The target was the ferrous iron transporter FeoA-like domain-containing protein from Flavobacteriales.

Target sequence: MIGLNTLKKGDRAIIKDILIDQVPLSLLEMGCLPGNELLILGLASKKGPIYIKVDQSHISIDIITASKVLVELK

Starting minibinder: MKLYKLDLRVIYEKGGKEYPIDLVVFIQYNPGERTAGFVVESRPPNPALSPDDVLEAVDKVMKKIQKAVKEGKLEELINQ

All structures and binding effects described here were inferred by computation, and none was measured.

## Round 1: positions 41 and 52

The starting design, the first template, received p.Glu41Tyr and p.Asp52His. The binder's Glu41, on strand 3, lay against target Met30 and Ile59, while Asp52, on helix 1, formed a salt bridge with target Lys9.

Predicted affinity fell, and the pair was dropped. Tyr41 kept the same partners, but His52 made no lasting contact. Losing the charge pair was a plausible cause, though neither mutation was tested alone.

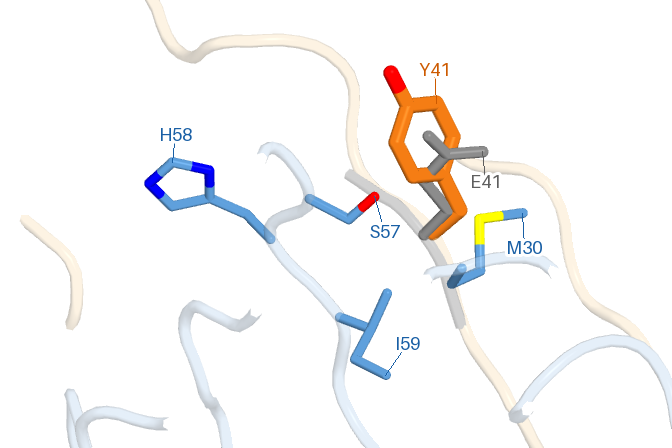
The p.Glu41Tyr site, with the old side chain in gray, the new one in orange, and target Met30, Ser57, His58 and Ile59 in blue. Only one of the repeated predictions is pictured each time, with dashes for its possible hydrogen bonds; the description keeps to bonds found in a majority of the models.

## Round 2: position 59

The mutation p.Asp59Ile replaced a helix 1 aspartate that rested on target Ala44 and Pro49.

The variant underperformed in silico and was set aside. Isoleucine touched the same residues, so the extra hydrophobicity brought no new partner. The contacts did not explain the decline.

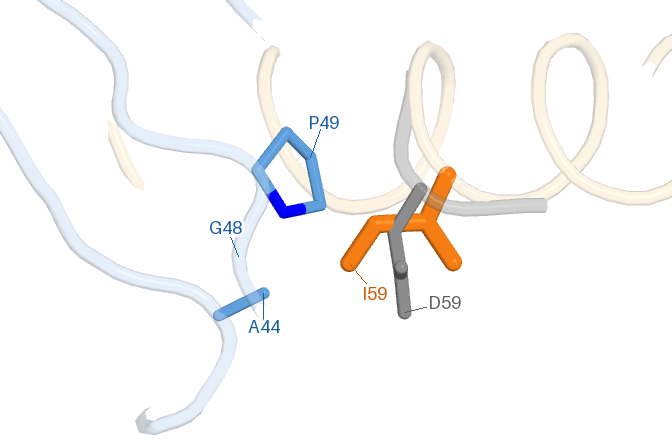
Binder p.Asp59Ile beside target Ala44, Gly48 and Pro49.

## Round 3: position 40

On strand 3, p.Val40Asn changed a residue whose backbone hydrogen-bonded to the backbone of target Ser60.

The modelled interaction got weaker, so valine stayed. Asn40 preserved the backbone pairing and added a hydrogen bond to Ser60, and binder Glu41 gained one to target Ser57. Asparagine generally suits a strand less well than valine, a cost that may have outweighed the added bonds.

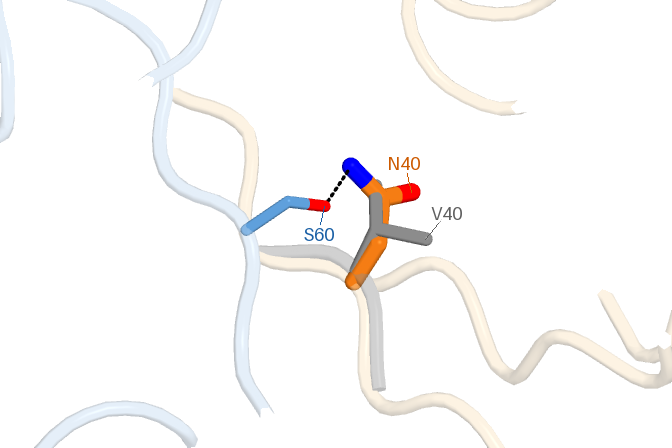
Binder p.Val40Asn next to target Ser60.

## Round 4: positions 38 and 51

This round combined p.Phe38Arg and p.Pro51Leu. Phe38, on strand 3, leaned on target Asp62 and hydrogen-bonded to it through the binder backbone. Pro51, on helix 1, touched target Leu41 and Tyr51.

The pair was predicted to impair binding severely and was discarded. Arg38 gained a salt bridge and backbone pairing with Asp62, and Leu51 kept proline's partners. However, binder Asp52, Val54 and Leu55 lost contact with target Lys9, Tyr51 and Pro49, respectively, suggesting that the helix sat less well.

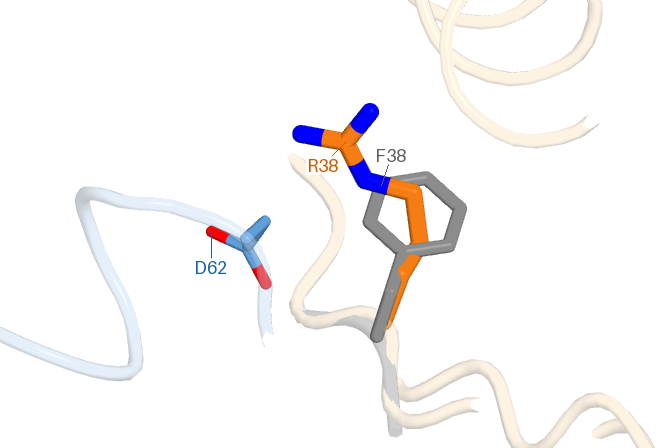
Binder p.Phe38Arg with target Asp62.

## Round 5: positions 28 and 37

Next came p.Gln28Met on strand 2 and p.Gly37Asn on strand 3. Gln28 contacted target Pro24, while Gly37 only grazed target Pro24, Asp62 and Thr65.

Predicted affinity rose, and this variant became the template. Met28 covered target Val23 as well as Pro24, and Asn37 settled against Pro24 and hydrogen-bonded to Asp62. A flexible nonpolar side chain suited that nonpolar patch, and an amide could bond where glycine had no side chain. Either or both may have helped.

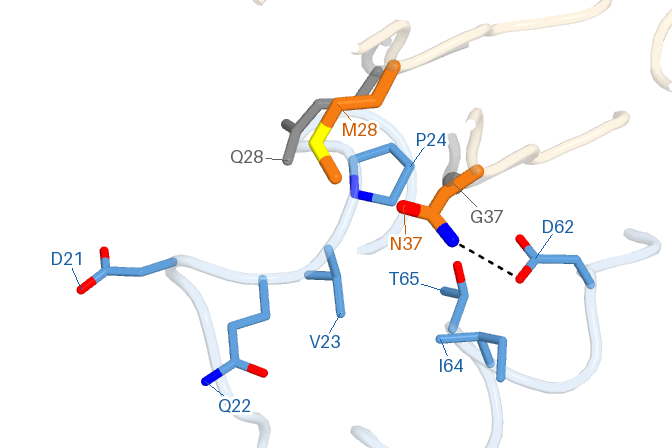
Binder p.Gln28Met and p.Gly37Asn among target residues including Val23, Pro24, Asp62 and Thr65.

## Round 6: position 39

With p.Val39Ile, a strand 3 side chain grew by one carbon. Val39 was nestled among target Pro24, Leu27, Met30 and Ile59.

The template outperformed this variant in silico and was retained. Ile39 no longer touched Ile59, although its other partners remained. The larger side chain may have fitted this hydrophobic site awkwardly.

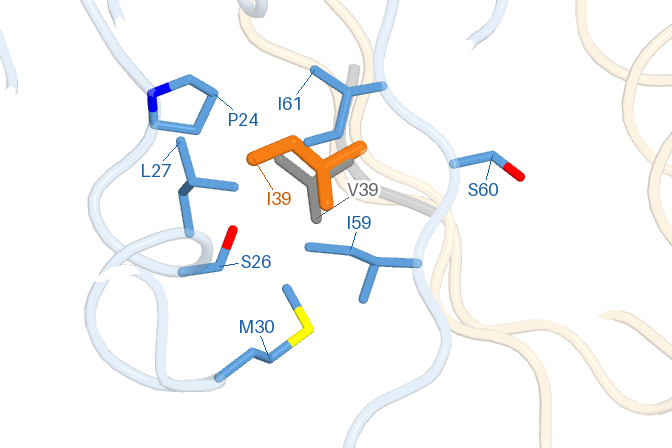
Binder p.Val39Ile facing target Pro24, Leu27, Met30 and Ile59.

## Round 7: positions 51 and 55

Helix 1 received p.Pro51Ile and p.Leu55Ser. Pro51 met target Leu41 and Tyr51, and Leu55 spread across target Gly42, Leu43, Ala44, Pro49 and Tyr51.

The modelled interaction became much weaker, and neither mutation was kept. Ile51 held the same contacts, but Ser55 merely brushed Ala44 and Tyr51. Farther away, binder Asn37 let go of target Pro24 and Asp62, and binder Ser42 lost its backbone pairing with target His58. A small polar residue probably could not replace leucine's broad packing, though removing the proline may also have mattered.

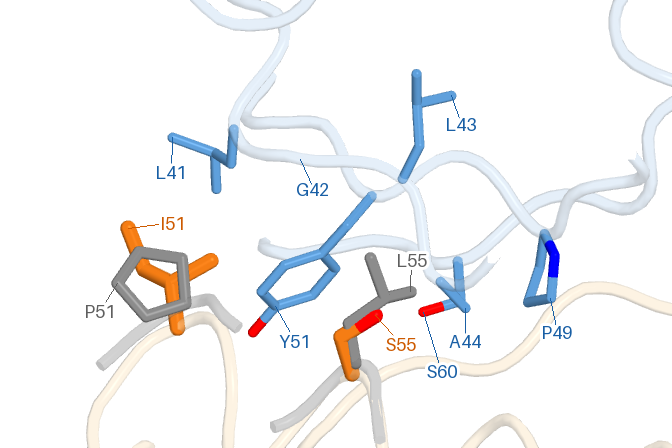
Binder p.Leu55Ser and p.Pro51Ile near target Leu41, Gly42, Leu43, Ala44, Pro49 and Tyr51.

## Round 8: position 39

The mutation p.Val39Ala trimmed the valine that contacted target Pro24, Leu27, Met30 and Ile59.

Predicted affinity was about the same, so the template stood. Ala39 reached only Pro24 and Leu27, and binder Glu41 lost Ile59. Meanwhile, binder Met28 and Val58 picked up target Gln22 and Ser60, respectively, and Asn37 hydrogen-bonded to target Thr65. These gains may have offset the lost packing.

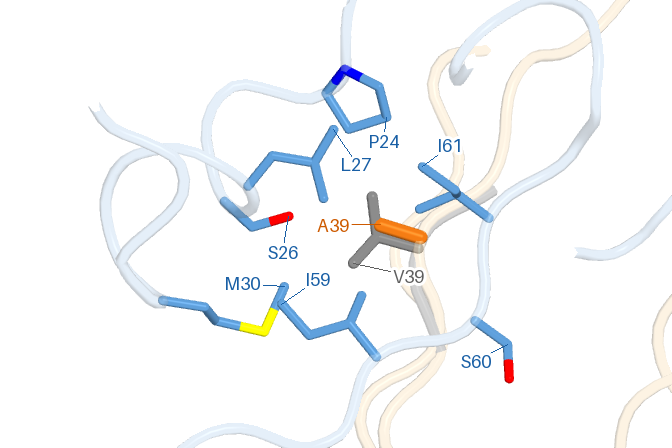
Binder p.Val39Ala amid target Pro24, Leu27, Met30 and Ile59.

## Round 9: position 41

On strand 3, p.Glu41Gln removed the charge from a side chain lying along target Met30 and Ile59.

The variant roughly matched the template in silico and was not adopted. Gln41 had the same neighbors, which suggested that this position relied more on the length of its side chain than on its charge.

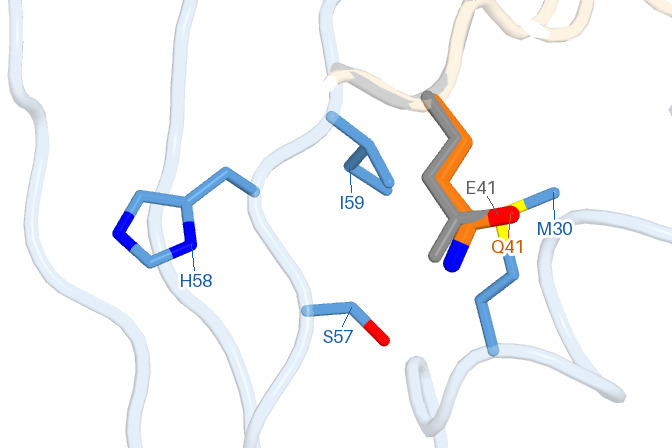
Binder p.Glu41Gln alongside target Met30, Ser57, His58 and Ile59.

## Round 10: positions 55 and 58

This round paired p.Leu55Tyr with p.Val58Lys on helix 1. Leu55 covered target Gly42, Leu43, Ala44, Pro49 and Tyr51, whereas Val58 hardly reached target Ser60.

Predicted affinity fell sharply, leaving the template in place. The variant could not be placed reliably on the target, so its contacts were unknown. A bulky ring might have crowded leucine's site, or lysine might have brought a charge too close to the interface.

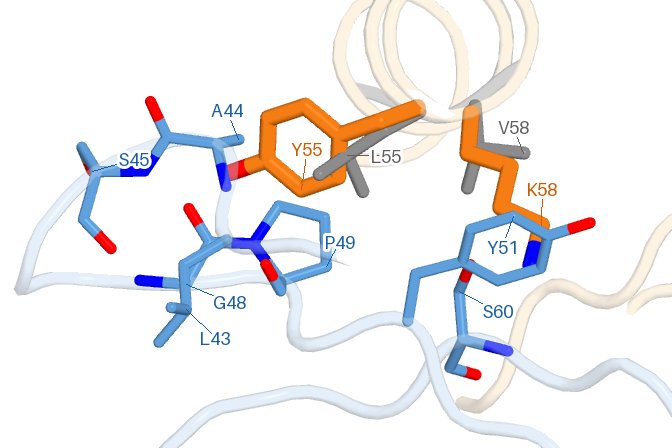
Binder p.Leu55Tyr and p.Val58Lys, overlaid on the template's pose, near target Leu43, Ala44, Pro49, Tyr51 and Ser60.

## Round 11: position 43

The mutation p.Arg43Pro fell in the loop just after strand 3, where arginine had no consistent contact with the target.

It was predicted to improve binding and joined the template. Pro43 made no consistent contact either, but binder Ser42 and Pro45 now rested against target His58, while Glu41 slipped off target Ile59. Proline restricts the backbone, so it may have held the loop in a shape that presented its neighbors to the target.

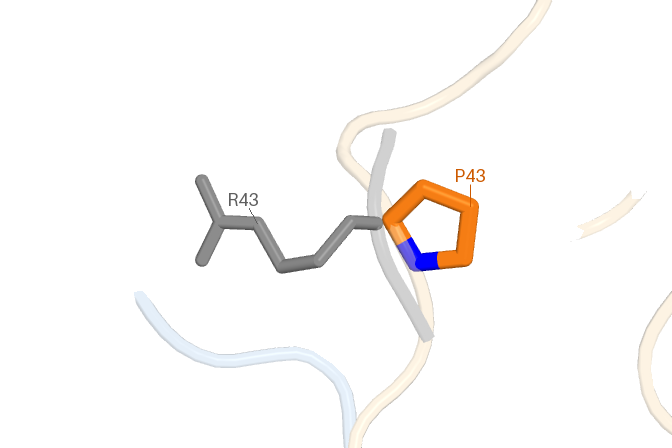
Binder p.Arg43Pro, with no target residue near enough to be drawn.

## Round 12: positions 42 and 51

The mutations p.Ser42Gln and p.Pro51Lys came together. Ser42, at the end of strand 3, lay against target His58 and paired with its backbone. Pro51 sat on target Tyr51.

The variant badly underperformed in silico and was dropped. No trustworthy bound arrangement emerged. The longer glutamine could have disturbed the strand pairing, or lysine could have been a poor substitute for a compact ring against tyrosine, but the effects could not be separated.

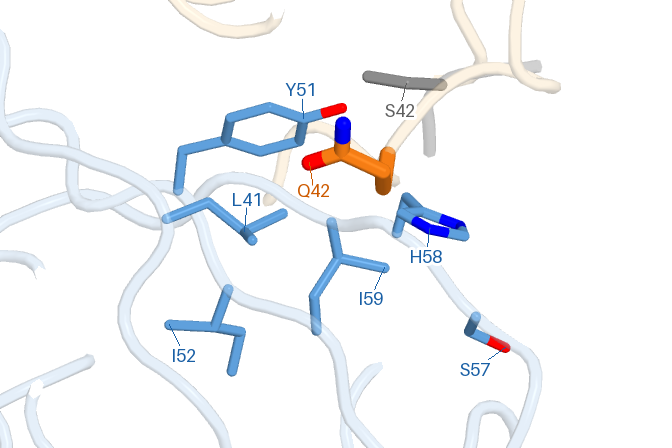
Binder p.Ser42Gln, superimposed on the template's pose, with target Leu41, Tyr51, Ser57 and His58.

## Round 13: positions 41 and 54

Here p.Glu41Asp accompanied p.Val54Arg. In the template, Glu41 touched target Met30, and Val54, on helix 1, touched target Tyr51.

The modelled interaction got far weaker, and the template was unchanged. The binder's position was too uncertain to assign contacts. Aspartate may have been too short to pack as glutamate and glutamine had, and a long, charged arginine may not have fitted valine's space.

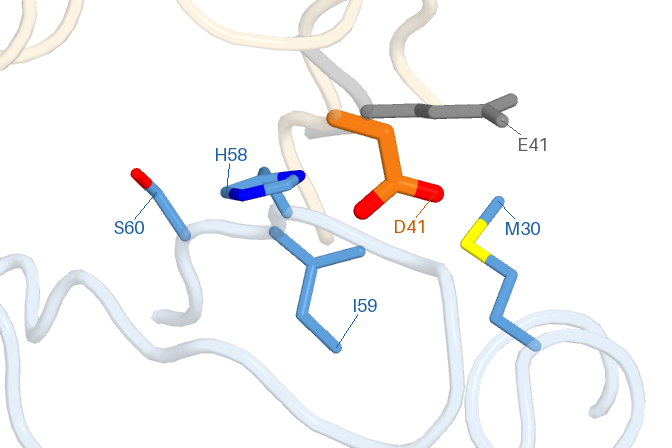
Binder p.Glu41Asp, placed in the template's pose, beside target Met30, His58, Ile59 and Ser60.

## Round 14: position 38

With p.Phe38Ile, a branched aliphatic side chain replaced the aromatic ring lying on target Asp62. The backbone of Phe38 also hydrogen-bonded to that residue.

This variant outperformed the template in silico and replaced it. Ile38 gave up the packing but added a backbone-to-backbone bond with Asp62. Binder Asn37 traded its Asp62 bond for bonds to target Thr65 and the Gln22 backbone, Met28 reached Gln22, and Val39 lost target Met30 and Ile61. Isoleucine's preference for strands may have helped. Arg38 had made the same backbone bond in round 4, so that bond alone guaranteed no gain.

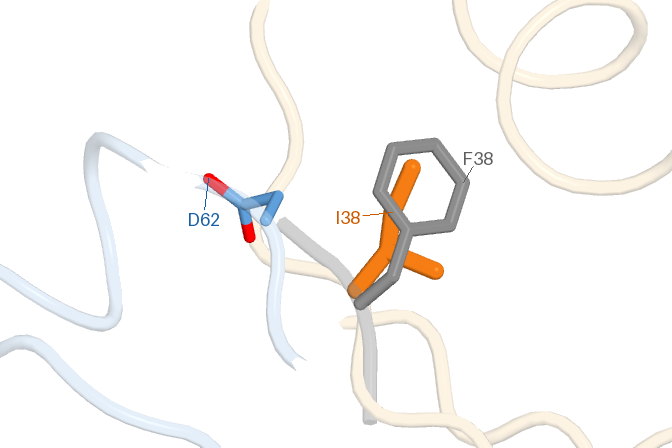
Binder p.Phe38Ile next to target Asp62.

## Round 15: positions 39 and 59

This round introduced p.Val39Trp and p.Asp59Val. Val39 contacted target Pro24 and Leu27, and Asp59 contacted target Ala44 and Pro49.

A steep fall in predicted affinity ruled the pair out. Trp39 kept its partners and added packing and a hydrogen bond with target Ser26, while Val59 lost Ala44. Binder Met62 gained target Ser60, but Met28 lost target Gln22 and Val23, and Asn37 lost its Gln22 bond. The large ring may have pushed that target loop away. Position 59 could have shared the blame, given round 2.

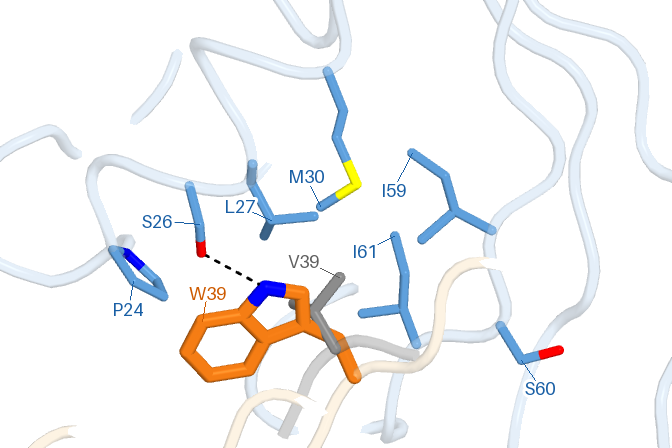
Binder p.Val39Trp among target Pro24, Ser26, Leu27 and Met30.

## Round 16: positions 30 and 32

The mutations p.Asn30Asp, on strand 2, and p.Gly32Glu, in the following loop, altered binder residues that had no stable contact with the target.

The modelled interaction was essentially unchanged, and neither was carried forward. The new acidic side chains also stayed out of the interface, which probably explained why their charge mattered so little.

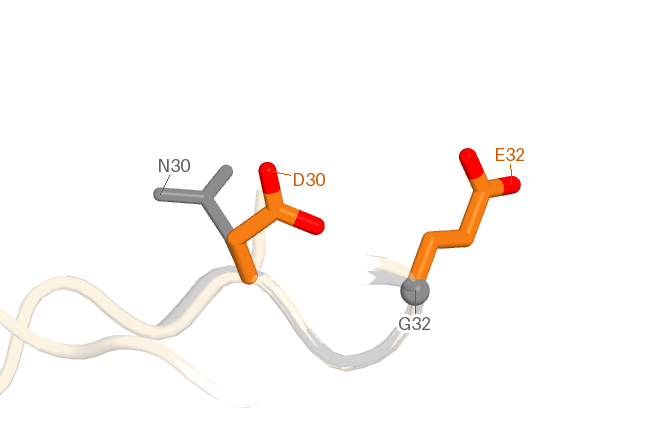
Binder p.Asn30Asp and p.Gly32Glu, too far from the target for any of its residues to appear.

## Round 17: positions 37 and 55

The template received p.Asn37His and p.Leu55Ile. Asn37 touched target Pro24 and hydrogen-bonded to Thr65 and the Gln22 backbone. Leu55 lay across target Gly42, Leu43, Ala44 and Tyr51.

Predicted affinity held roughly steady, so the template stayed. His37 preserved asparagine's contacts and also packed against Gln22 and Thr65. Ile55 exchanged Gly42 for target Pro49 and Ile50, and binder Pro51 regained target Leu41. Both replacements seemed to conserve the relevant chemistry, although opposing effects could have cancelled.

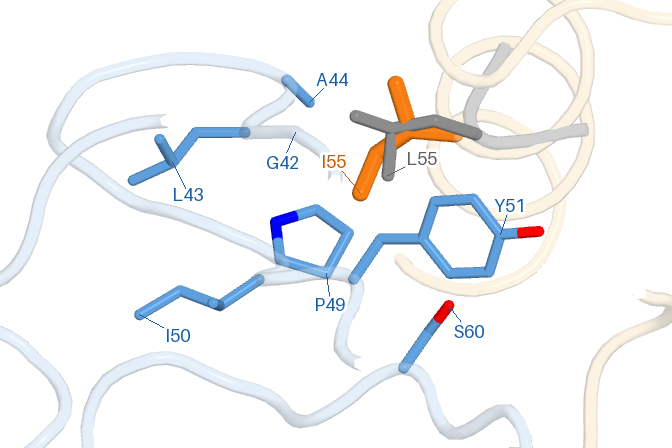
Binder p.Leu55Ile with target Gly42, Leu43, Ala44, Pro49, Ile50 and Tyr51.

## What this target wants from a binder

The best design in the series was the round 14 variant, carrying p.Gln28Met, p.Gly37Asn, p.Phe38Ile and p.Arg43Pro. It far outperformed the starting design in silico, and its interface was predicted with confidence.

Final sequence: MKLYKLDLRVIYEKGGKEYPIDLVVFIMYNPGERTANIVVESPPPNPALSPDDVLEAVDKVMKKIQKAVKEGKLEELINQ

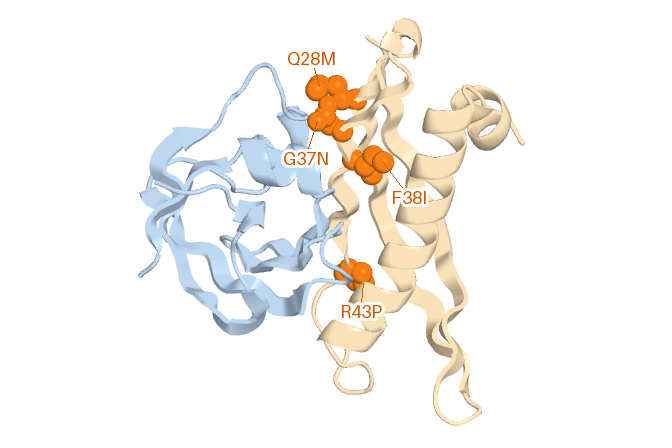
The final complex, with the target in pale blue, the binder in pale orange, and side chains that differ from the start as orange spheres.

The predictions favored a binder strand paired with the target's backbone, with binder positions 38, 40 and 42 bonding to target Asp62, Ser60 and His58. Beta-branched residues suited this strand: isoleucine at 38 and valine at 40. Serine at 42 and proline at 43 completed the stretch. Around target Pro24, the preferred combination was nonpolar methionine at 28, a hydrogen-bonding asparagine or histidine at 37, and a small valine or alanine at 39. Binder Phe26 and either glutamate or glutamine at 41 covered target Met30.

Helix 1 supplied the other half of the modelled interface. The best variants kept compact Pro51 and Val54 against target Tyr51, leucine or isoleucine at 55, Asp52 opposite target Lys9, and Asp59 and Met62 against target Pro49.

The predictions argued against enlarging position 39, or placing asparagine at 40 or isoleucine at 59. Every large predicted loss included a mutation on the helix's contact face, although always in a pair of mutations, so replacing Pro51, putting serine or tyrosine at 55, or adding long basic side chains at 54 or 58 remained suspects rather than isolated causes. Extra hydrogen bonds or salt bridges were not enough on their own: the predictions favored side chains that let strand and helix stay seated together.